An antibody reaching for this site on bacterial integration host factor subunit beta faces a mixed chemical problem. Acidic side chains lie among tyrosines and prolines, along strands, loops and the end of a helix. Charged and polar groups need partners when they give up water, while rings need a close nonpolar fit.

Target sequence: MTKSELISRLAARFPQLVTKDAELSVKMILDAMAKSLTEGQRIEIRGFGSFDLNYRPPRIGRNPKSGEKVHVPEKYVPHFKAGKEMRERVDYQKD

Starting antibody Fv: VH: QVQLVQSGAEVKKPGSSVKVSCKASGYTFTNSRINWVRQAPGQGLEWMGRVVPTLSKADYAEKFKKRVTITADKSTSTAYMELSSLRSEDTAVYYCARQDVVRGDLDYWGQGTLVTVSS VL: EIVLTQSPDFQSVTPKEKVTITCSANSAVDQMYWYQQKPDQSPKLWVHGDNSLASGVPSRFSGSGSGTDFTLTINSLEAEDAATYYCHHHYSLPFTFGGGTKVEIK

The predicted pose of the binder on its target:
Amino acid sequence: MTKSELISRLAARFPQLVTKDAELSVKMILDAMAKSLTEGQRIEIRGFGSFDLNYRPPRIGRNPKSGEKVHVPEKYVPHFKAGKEMRERVDYQKD
Amino acid sequence: QVQLVQSGAEVKKPGSSVKVSCKASGYTFTNSRINWVRQAPGQGLEWMGRVVPTLSKADYAEKFKKRVTITADKSTSTAYMELSSLRSEDTAVYYCARQDVVRGDLDYWGQGTLVTVSS
Amino acid sequence: EIVLTQSPDFQSVTPKEKVTITCSANSAVDQMYWYQQKPDQSPKLWVHGDNSLASGVPSRFSGSGSGTDFTLTINSLEAEDAATYYCHHHYSLPFTFGGGTKVEIK
Repeated sequence: MTKSELISRLAARFPQLVTKDAELSVKMILDAMAKSLTEGQRIEIRGFGSFDLNYRPPRIGRNPKSGEKVHVPEKYVPHFKAGKEMRERVDYQKD
Repeated sequence: QVQLVQSGAEVKKPGSSVKVSCKASGYTFTNSRINWVRQAPGQGLEWMGRVVPTLSKADYAEKFKKRVTITADKSTSTAYMELSSLRSEDTAVYYCARQDVVRGDLDYWGQGTLVTVSS
Repeated sequence: EIVLTQSPDFQSVTPKEKVTITCSANSAVDQMYWYQQKPDQSPKLWVHGDNSLASGVPSRFSGSGSGTDFTLTINSLEAEDAATYYCHHHYSLPFTFGGGTKVEIK
């Protein structure tokens, strides 16, 4: 499911929202989540899961053509952890 | 020249708190991390945590997580470590150290701050 | 949490003899860092994670190893090498130090 499909589904479900308002709502939610993560804060959504930053250490790589050593800096990457309810919902194939 | 200058020695009573400062100069403060490492008399080095100034994020060793707060003030290029509920076993020299993000080195260390906890 | 075990805790070595310090991790790390500390001084970076020597470190020192087992070697001990040496990792949080190895001149 893409962002556009999500916007379309939201607009279809709530006829009182014009498509532009549905689009803005989705964008505002995603922007708030991105801002929280870039400020180093965890996102917790009860019944769904959490988003956090995972540490990645500095490492040494090689340029595959020259063989020259390349230092790759440390970083934090966003990571989703599914909550218990979500894990149970996706673990089995039947309703 | 890169320098880390720490606040002076402190004598504290059990149950109180201490806040040690670490002022960085000679480089762009937000391009690195500030780690806090302590050393009790006659003992080894113990990592307490670090601050990531760009994210206003701190990482802690589990042992200290409930009692330590590590922060950074980007406007003054200063990191802080506050340890609460002090006990006699918290008597130690507390170091700040700059961590280079590319190589991971703790390449510059402060002079150390002796914190003595006694009645 | 990755635990680093240094061996030995202490060694007293005749000048010009070889010193070997080991650091064993309880799970694999990519890079090991080494620090030297003399009494009443702050630690100093001694060996980078790629086993290259920090600036000003004499060539008689060498770092080696990978995975779980790492070694710091002094091939001919000098008087100024008497110090405590620590291994350290930042492969995963929390970061940790080894317990230290004190080297003295016999």

All structures and outcomes here were computed predictions, with none measured in a laboratory. Binder residues are marked VH or VL and numbered sequentially along each chain, without an antibody numbering scheme.

In the starting model, VH R33, R50 and V101 met target E74, while the second VH binding loop, CDR-H2, gathered around target Y76. VH CDR-H3 also covered target H71 and P73, and VL CDR-L3 lay against target Y55 and P57.

## Design 1: VH R50G

When VH R50G was introduced, predicted binding weakened greatly. This CDR-H2 arginine had formed a salt bridge with target E74 and a hydrogen bond to target Y76. Glycine has no side chain to do either job, which probably explains why the variant could not be placed reliably on the target. The starting design was kept.

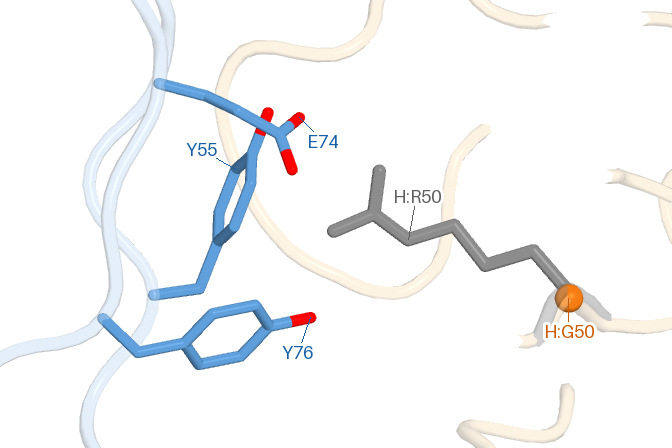
VH R50G laid onto the earlier pose, with the old side chain gray, the new residue orange and target Y55, E74 and Y76 blue. Throughout, dashed lines are the polar contacts of just the one model drawn; only those that persist from model to model count as bonds in the text.

## Design 2: VH L55D/K57E/G104L

With VH L55D/K57E/G104L, binding was expected to fall far below that of the starting design. VH L55 and K57 had rested against target Y76, and VH G104 in CDR-H3 had grazed target P58. No dependable complex emerged. Carboxylates may have been poor substitutes for hydrocarbon beside a ring, or leucine may have crowded CDR-H3, but the effects could not be separated. All were dropped.

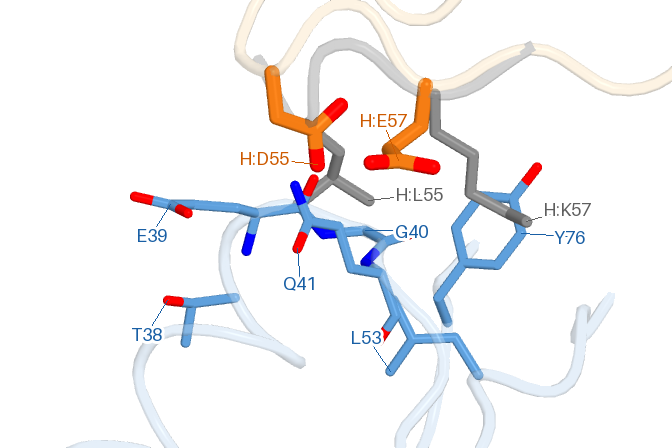
VH L55D/K57E laid onto the earlier pose, near target E39, L53 and Y76.

## Design 3: VH L55F

The predicted affinity of VH L55F came out behind that of the starting design. Leucine had packed against target Y76, whereas phenylalanine lay against target T38, E39 and G40 at the helix end. The larger ring may have fitted awkwardly in CDR-H2 as the loop then stood, and leucine stayed.

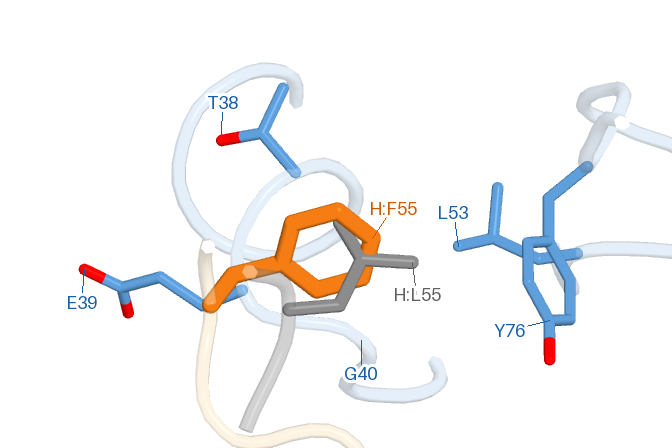
VH L55F with target T38, E39, G40, L53 and Y76.

## Design 4: VH R50K with VL S92G/L93P

Introduced together, VH R50K and VL S92G/L93P were neutral for predicted binding. Lysine preserved the salt bridge to target E74 and the hydrogen bond to target Y76, suggesting that another positive side chain could serve here. VL G92 still brushed target Y55, and VL P93 packed against it as leucine had. Hydrogen bonds appeared from VH Q99 to target E74 and from VL H90 to target Y55, while VH V101 lost its packing on target E74. The mutations were not adopted.

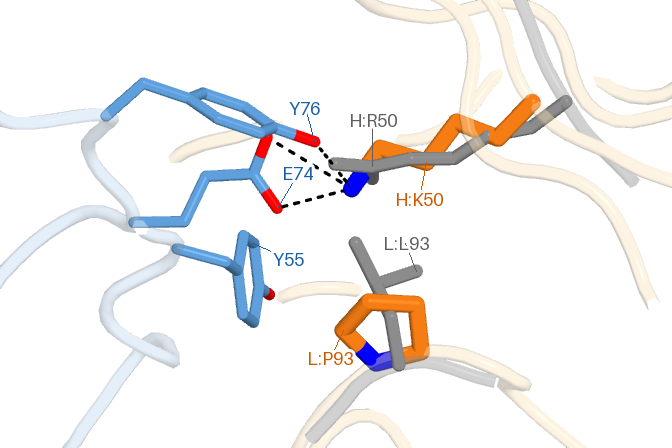
VH R50K and VL L93P with target Y55, E74 and Y76.

## Design 5: VH D59N/V101T with VL Y33F

Here VH D59N/V101T and VL Y33F were examined, and modelled binding was greatly diminished. VH D59 had hydrogen-bonded to target Y76, VH V101 had held target E74 through packing and a backbone hydrogen bond, and VL Y33 had just reached target P58. Each mutation roughly preserved shape while altering polarity, yet the set gave no reliable pose and was discarded. No single mutation could be blamed.

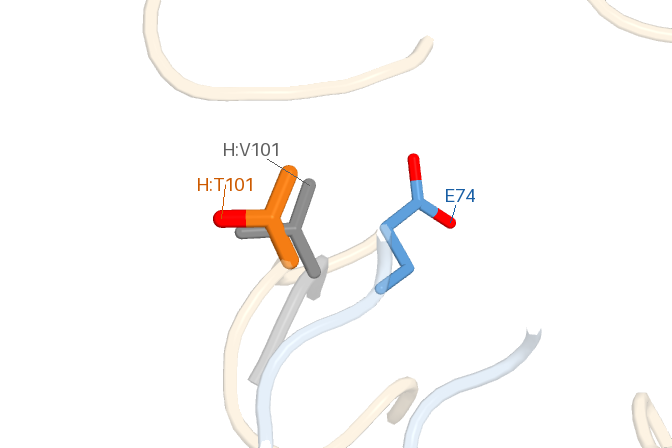
VH V101T beside target E74.

## Design 6: VL S92P

When VL S92P was introduced, predicted binding weakened. Serine had only skimmed target Y55, and proline made no lasting contact. Nearby, VL H90 lost its backbone hydrogen bond to target Y55, although VH R50 and VL Y91 gained packing on that ring. Proline restricts the backbone and may have shifted CDR-L3 out of its hydrogen-bonding geometry. Serine was retained.

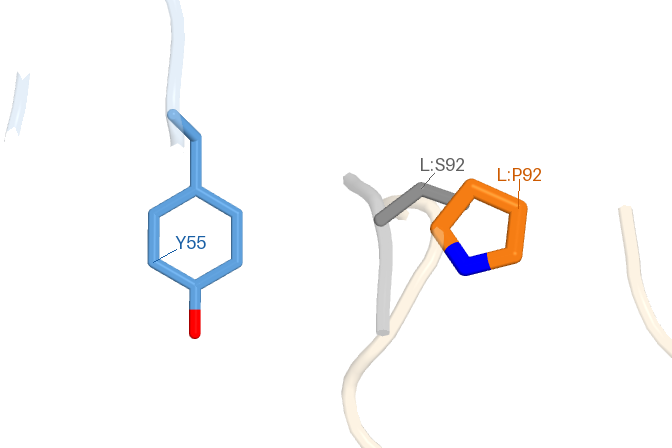
VL S92P beside target Y55.

## Design 7: VH G104I

With VH G104I, binding was expected to decrease sharply relative to the starting design. Glycine had made only glancing contact with target P58, and the isoleucine variant found no convincing placement. A residue with little contact can still matter: glycine may have provided clearance, or a backbone conformation that a branched residue resists.

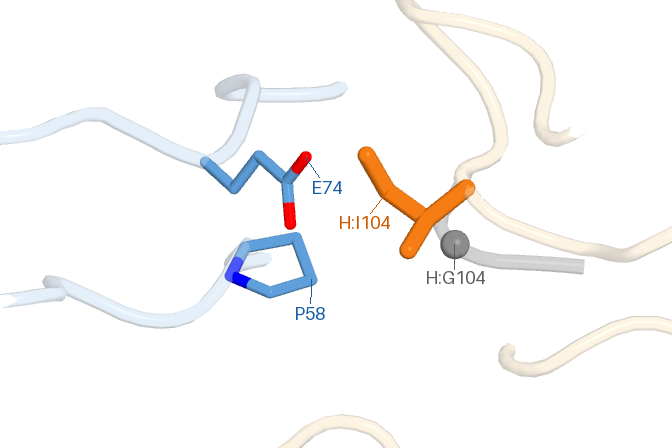
VH G104I with target P58 and E74.

## Design 8: VH G104Y

The computed affinity of VH G104Y came out far behind that of the starting design. Replacing glycine's light touch on target P58 with an aromatic ring again left the pose uncertain. Since aliphatic and aromatic replacements fared alike, the likely need was for space or flexibility, and glycine stayed.

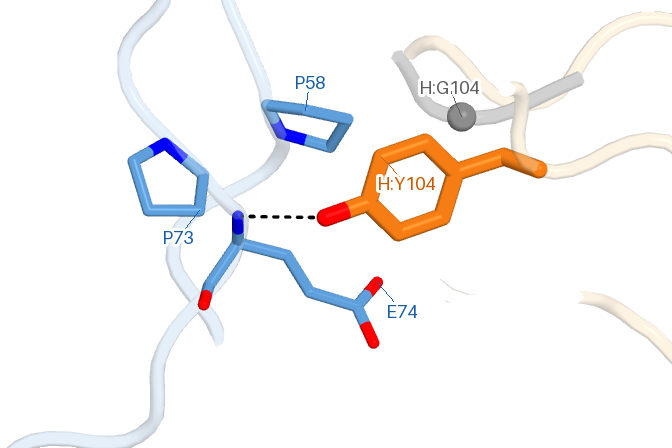
VH G104Y with target P58, P73 and E74.

## Design 9: VH V102L

Introduced into CDR-H3, VH V102L was a neutral change for predicted binding. Leucine covered target H71 and P73 just as valine had. Either nonpolar side chain apparently suited these rings, with nothing evident gained from the extra carbon. Valine was kept.

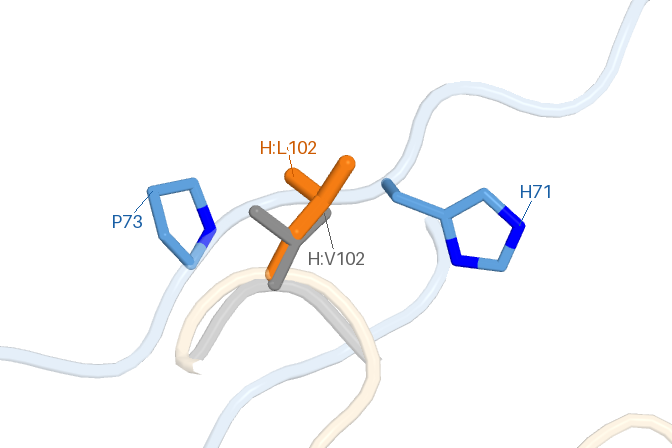
VH V102L with target H71 and P73.

## Design 10: VH R33D/V102I with VL F95K

Next came VH R33D/V102I with VL F95K, which severely diminished predicted binding. VH R33 in CDR-H1 had formed a salt bridge with target E74, VH V102 had contacted target H71 and P73, and VL F95 had leaned on target Y55. The variant had no trustworthy pose and was dropped. Placing acid against acid, or burying a lysine, seemed likelier causes than the mild isoleucine substitution, though none was tested alone.

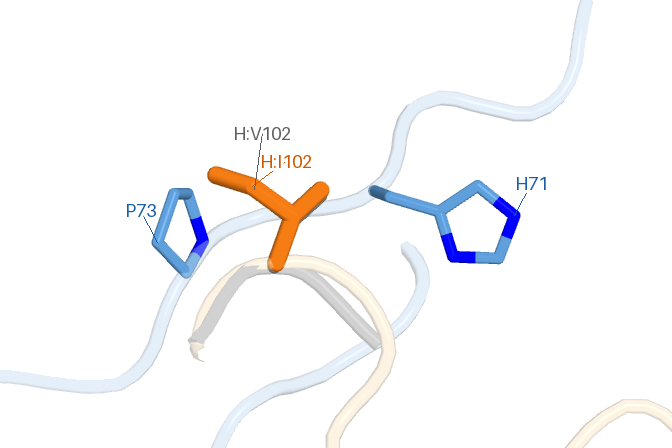
VH V102I laid onto the earlier pose, with target H71 and P73.

## Design 11: VH R50Y

When VH R50Y was introduced, modelled binding became much weaker. Arginine's links to target E74 and Y76 gave way to an unresolved interface. Tyrosine can donate a hydrogen bond but has no positive charge. Together with the glycine and lysine variants, this suggested that VH position 50 needed a cation. The starting design remained the best so far.

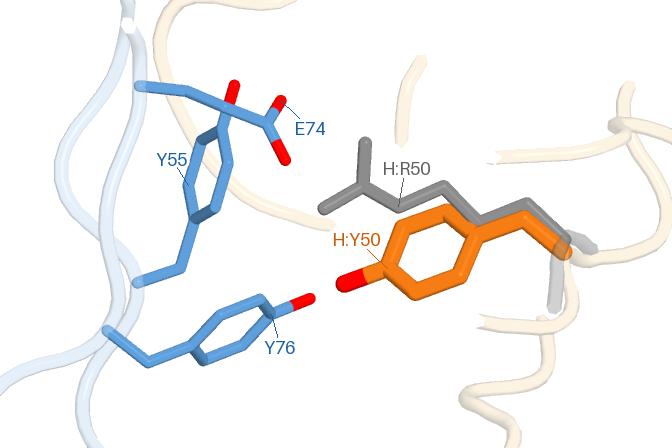
VH R50Y laid onto the earlier pose, with target Y55, E74 and Y76.

## Design 12: VL H90V

With VL H90V, binding was expected to increase relative to the starting design. Valine kept the backbone hydrogen bond that histidine had made to target Y55 and added packing against target P58. VH R50 also came to rest on target Y55. A compact hydrocarbon in CDR-L3 plausibly matched the proline ring better than polar histidine did. This became the best design so far, and VL H90V was carried forward.

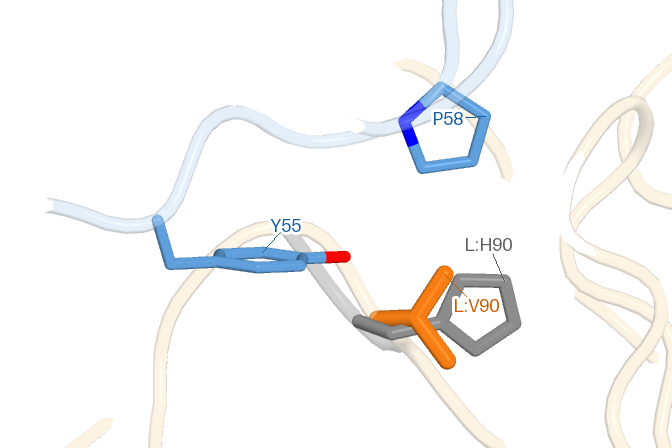
VL H90V with target Y55 and P58.

## Design 13: VL V90W

The predicted affinity of VL V90W came out far behind that of the best design so far. Tryptophan retained valine's contacts with target Y55 and P58. Elsewhere, however, VH V101 lost its backbone hydrogen bond and packing with target E74, and VH R50 left target Y55, although VH Q99 gained a hydrogen bond to target E74. The bulky ring may have displaced the target from VH, a reason to look beyond the mutated residue. Valine stayed.

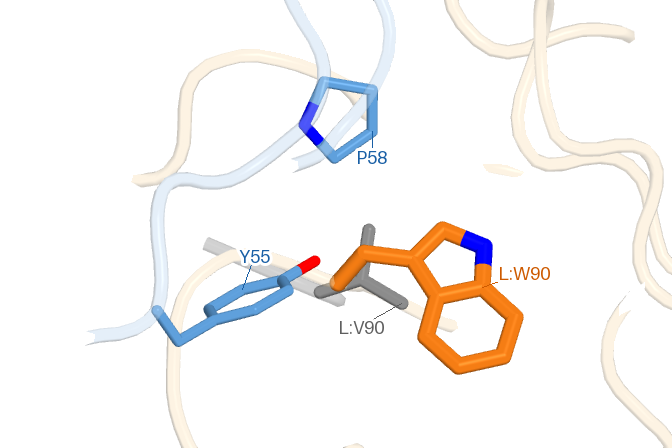
VL V90W with target Y55 and P58.

## Design 14: VL L93Y

Introduced into CDR-L3, VL L93Y made little difference to predicted binding. Tyrosine maintained leucine's packing on target Y55 and added a hydrogen bond to target Y76, but VH D59 lost its own bond to that residue. Exchanging one partner for another apparently brought no net benefit, and leucine was kept.

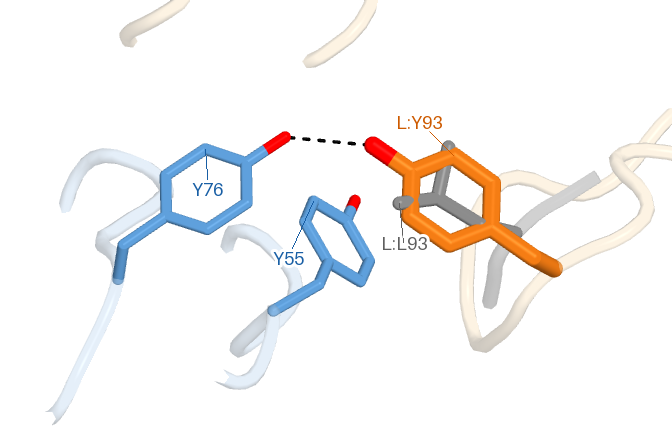
VL L93Y with target Y55 and Y76.

## Design 15: VH S56D with VL L93I/F95M

Here VH S56D and VL L93I/F95M were examined, and computed binding was essentially unaffected. VH S56 had brushed target E39, while aspartate made no stable contact, as might be expected of like charges. VL I93 and M95 lay against target Y55 as their predecessors had, suggesting that this ring accepted several nonpolar shapes. None was carried forward.

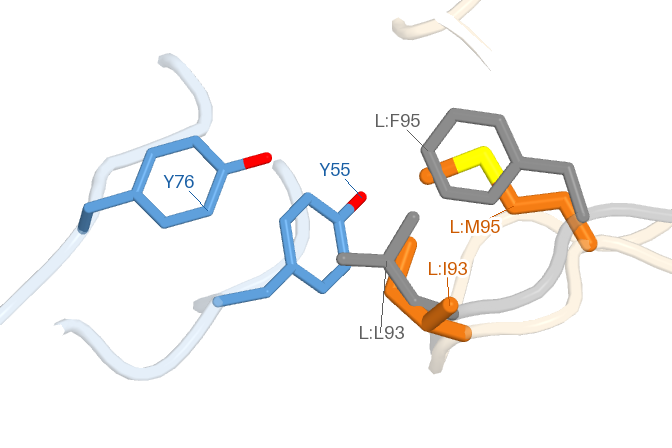
VL L93I/F95M with target Y55 and Y76.

## Design 16: VH S56K

When VH S56K was introduced, predicted binding stayed about the same. Like serine, lysine only grazed target E39 and formed no salt bridge. An opposite charge nearby was apparently insufficient without suitable geometry, and the best design so far was unchanged.

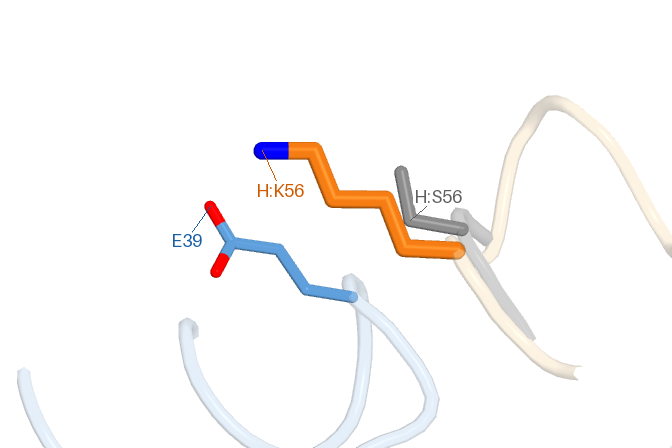
VH S56K beside target E39.

## Design 17: VH L55G

With VH L55G, binding was expected to stay level with the best design so far. In that design leucine packed against target T38 and Y76, whereas glycine scarcely reached target T38 and E39. The leucine contacts therefore seemed to contribute little, so losing target Y76 contact probably did not by itself explain design 3. Glycine was not adopted.

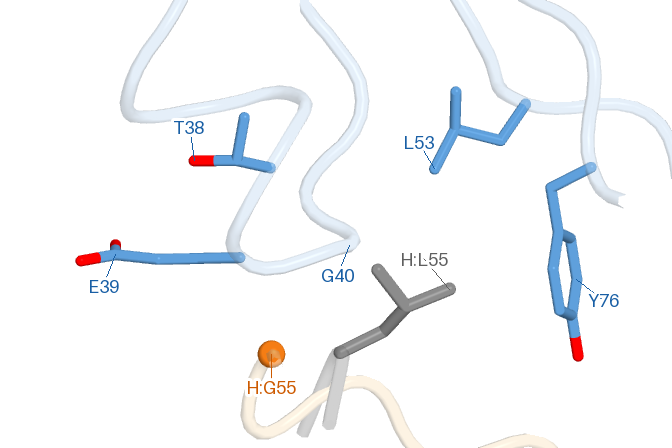
VH L55G with target T38, E39, G40, L53 and Y76.

## Design 18: VH L55F/S56K/D59E

The predicted affinity of VH L55F/S56K/D59E came out ahead of the best design so far, and all three mutations were kept. Where leucine had met target T38 and Y76, VH F55 packed against target E39, G40, L53 and Y76. VH K56 replaced serine's faint contact with a salt bridge and a backbone-to-backbone hydrogen bond to target E39, plus packing on target E39 and Q41. VH E59 kept the hydrogen bond to target Y76 and also lay against it. Meanwhile, VH R33, R50 and K57 lost packing on target E74, Y55 and Y76, respectively.

Alone, VH L55F had weakened predicted binding in the starting design, and VH S56K had been neutral. The longer glutamate may have let CDR-H2 settle where both could engage. VH D59E was never tried alone, however, so the credit belonged to the combination.

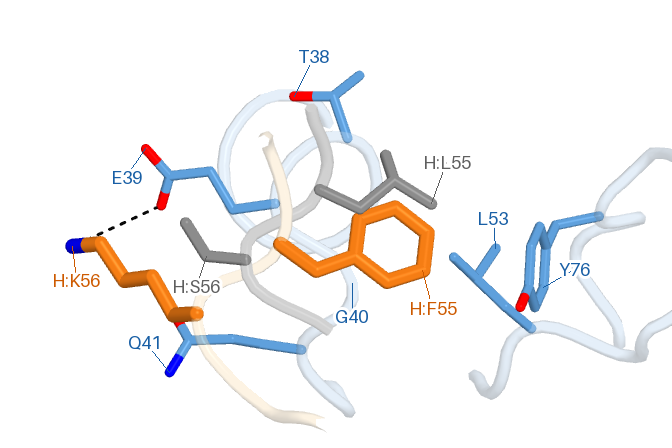
VH L55F/S56K with target E39, G40, Q41, L53 and Y76.

## The resulting design and the target's preferences

The best design overall combined VH L55F/S56K/D59E with VL H90V. Its predicted binding was far better than that of the start, and its interface was modelled with confidence.

Final sequence: VH: QVQLVQSGAEVKKPGSSVKVSCKASGYTFTNSRINWVRQAPGQGLEWMGRVVPTFKKAEYAEKFKKRVTITADKSTSTAYMELSSLRSEDTAVYYCARQDVVRGDLDYWGQGTLVTVSS VL: EIVLTQSPDFQSVTPKEKVTITCSANSAVDQMYWYQQKPDQSPKLWVHGDNSLASGVPSRFSGSGSGTDFTLTINSLEAEDAATYYCHHVYSLPFTFGGGTKVEIK

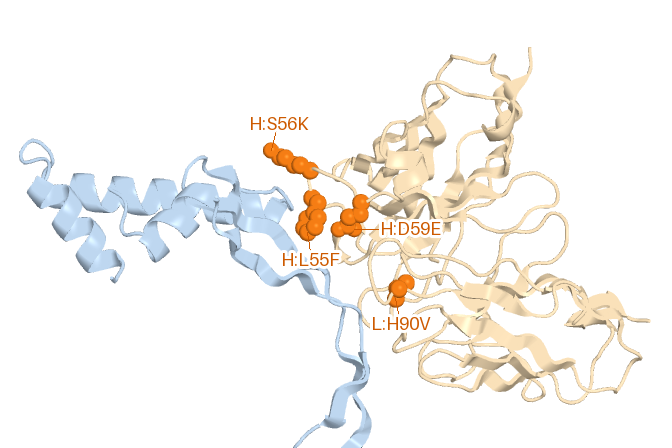
The whole final complex, with the target pale blue, the binder pale orange and side chains that differ from the start as orange spheres.

The predictions favored positive side chains facing target E74: arginine, or possibly lysine, at VH 50 and, on less direct evidence, arginine at VH 33. The VH V101 backbone held the same glutamate. Around target Y76 and E39, they favored aromatic VH F55, positive VH K56 and acidic VH E59 as a set. Target P58 was best met by compact, nonpolar valine at VL 90, with its backbone bonded to target Y55. VL 93 and 95 against target Y55, and VH 102 against target H71, tolerated some variety among largely nonpolar side chains.

The predictions argued against removing the charge at VH 50, replacing VH G104 with a bulky residue, placing tryptophan at VL 90 or stiffening VL 92 with proline.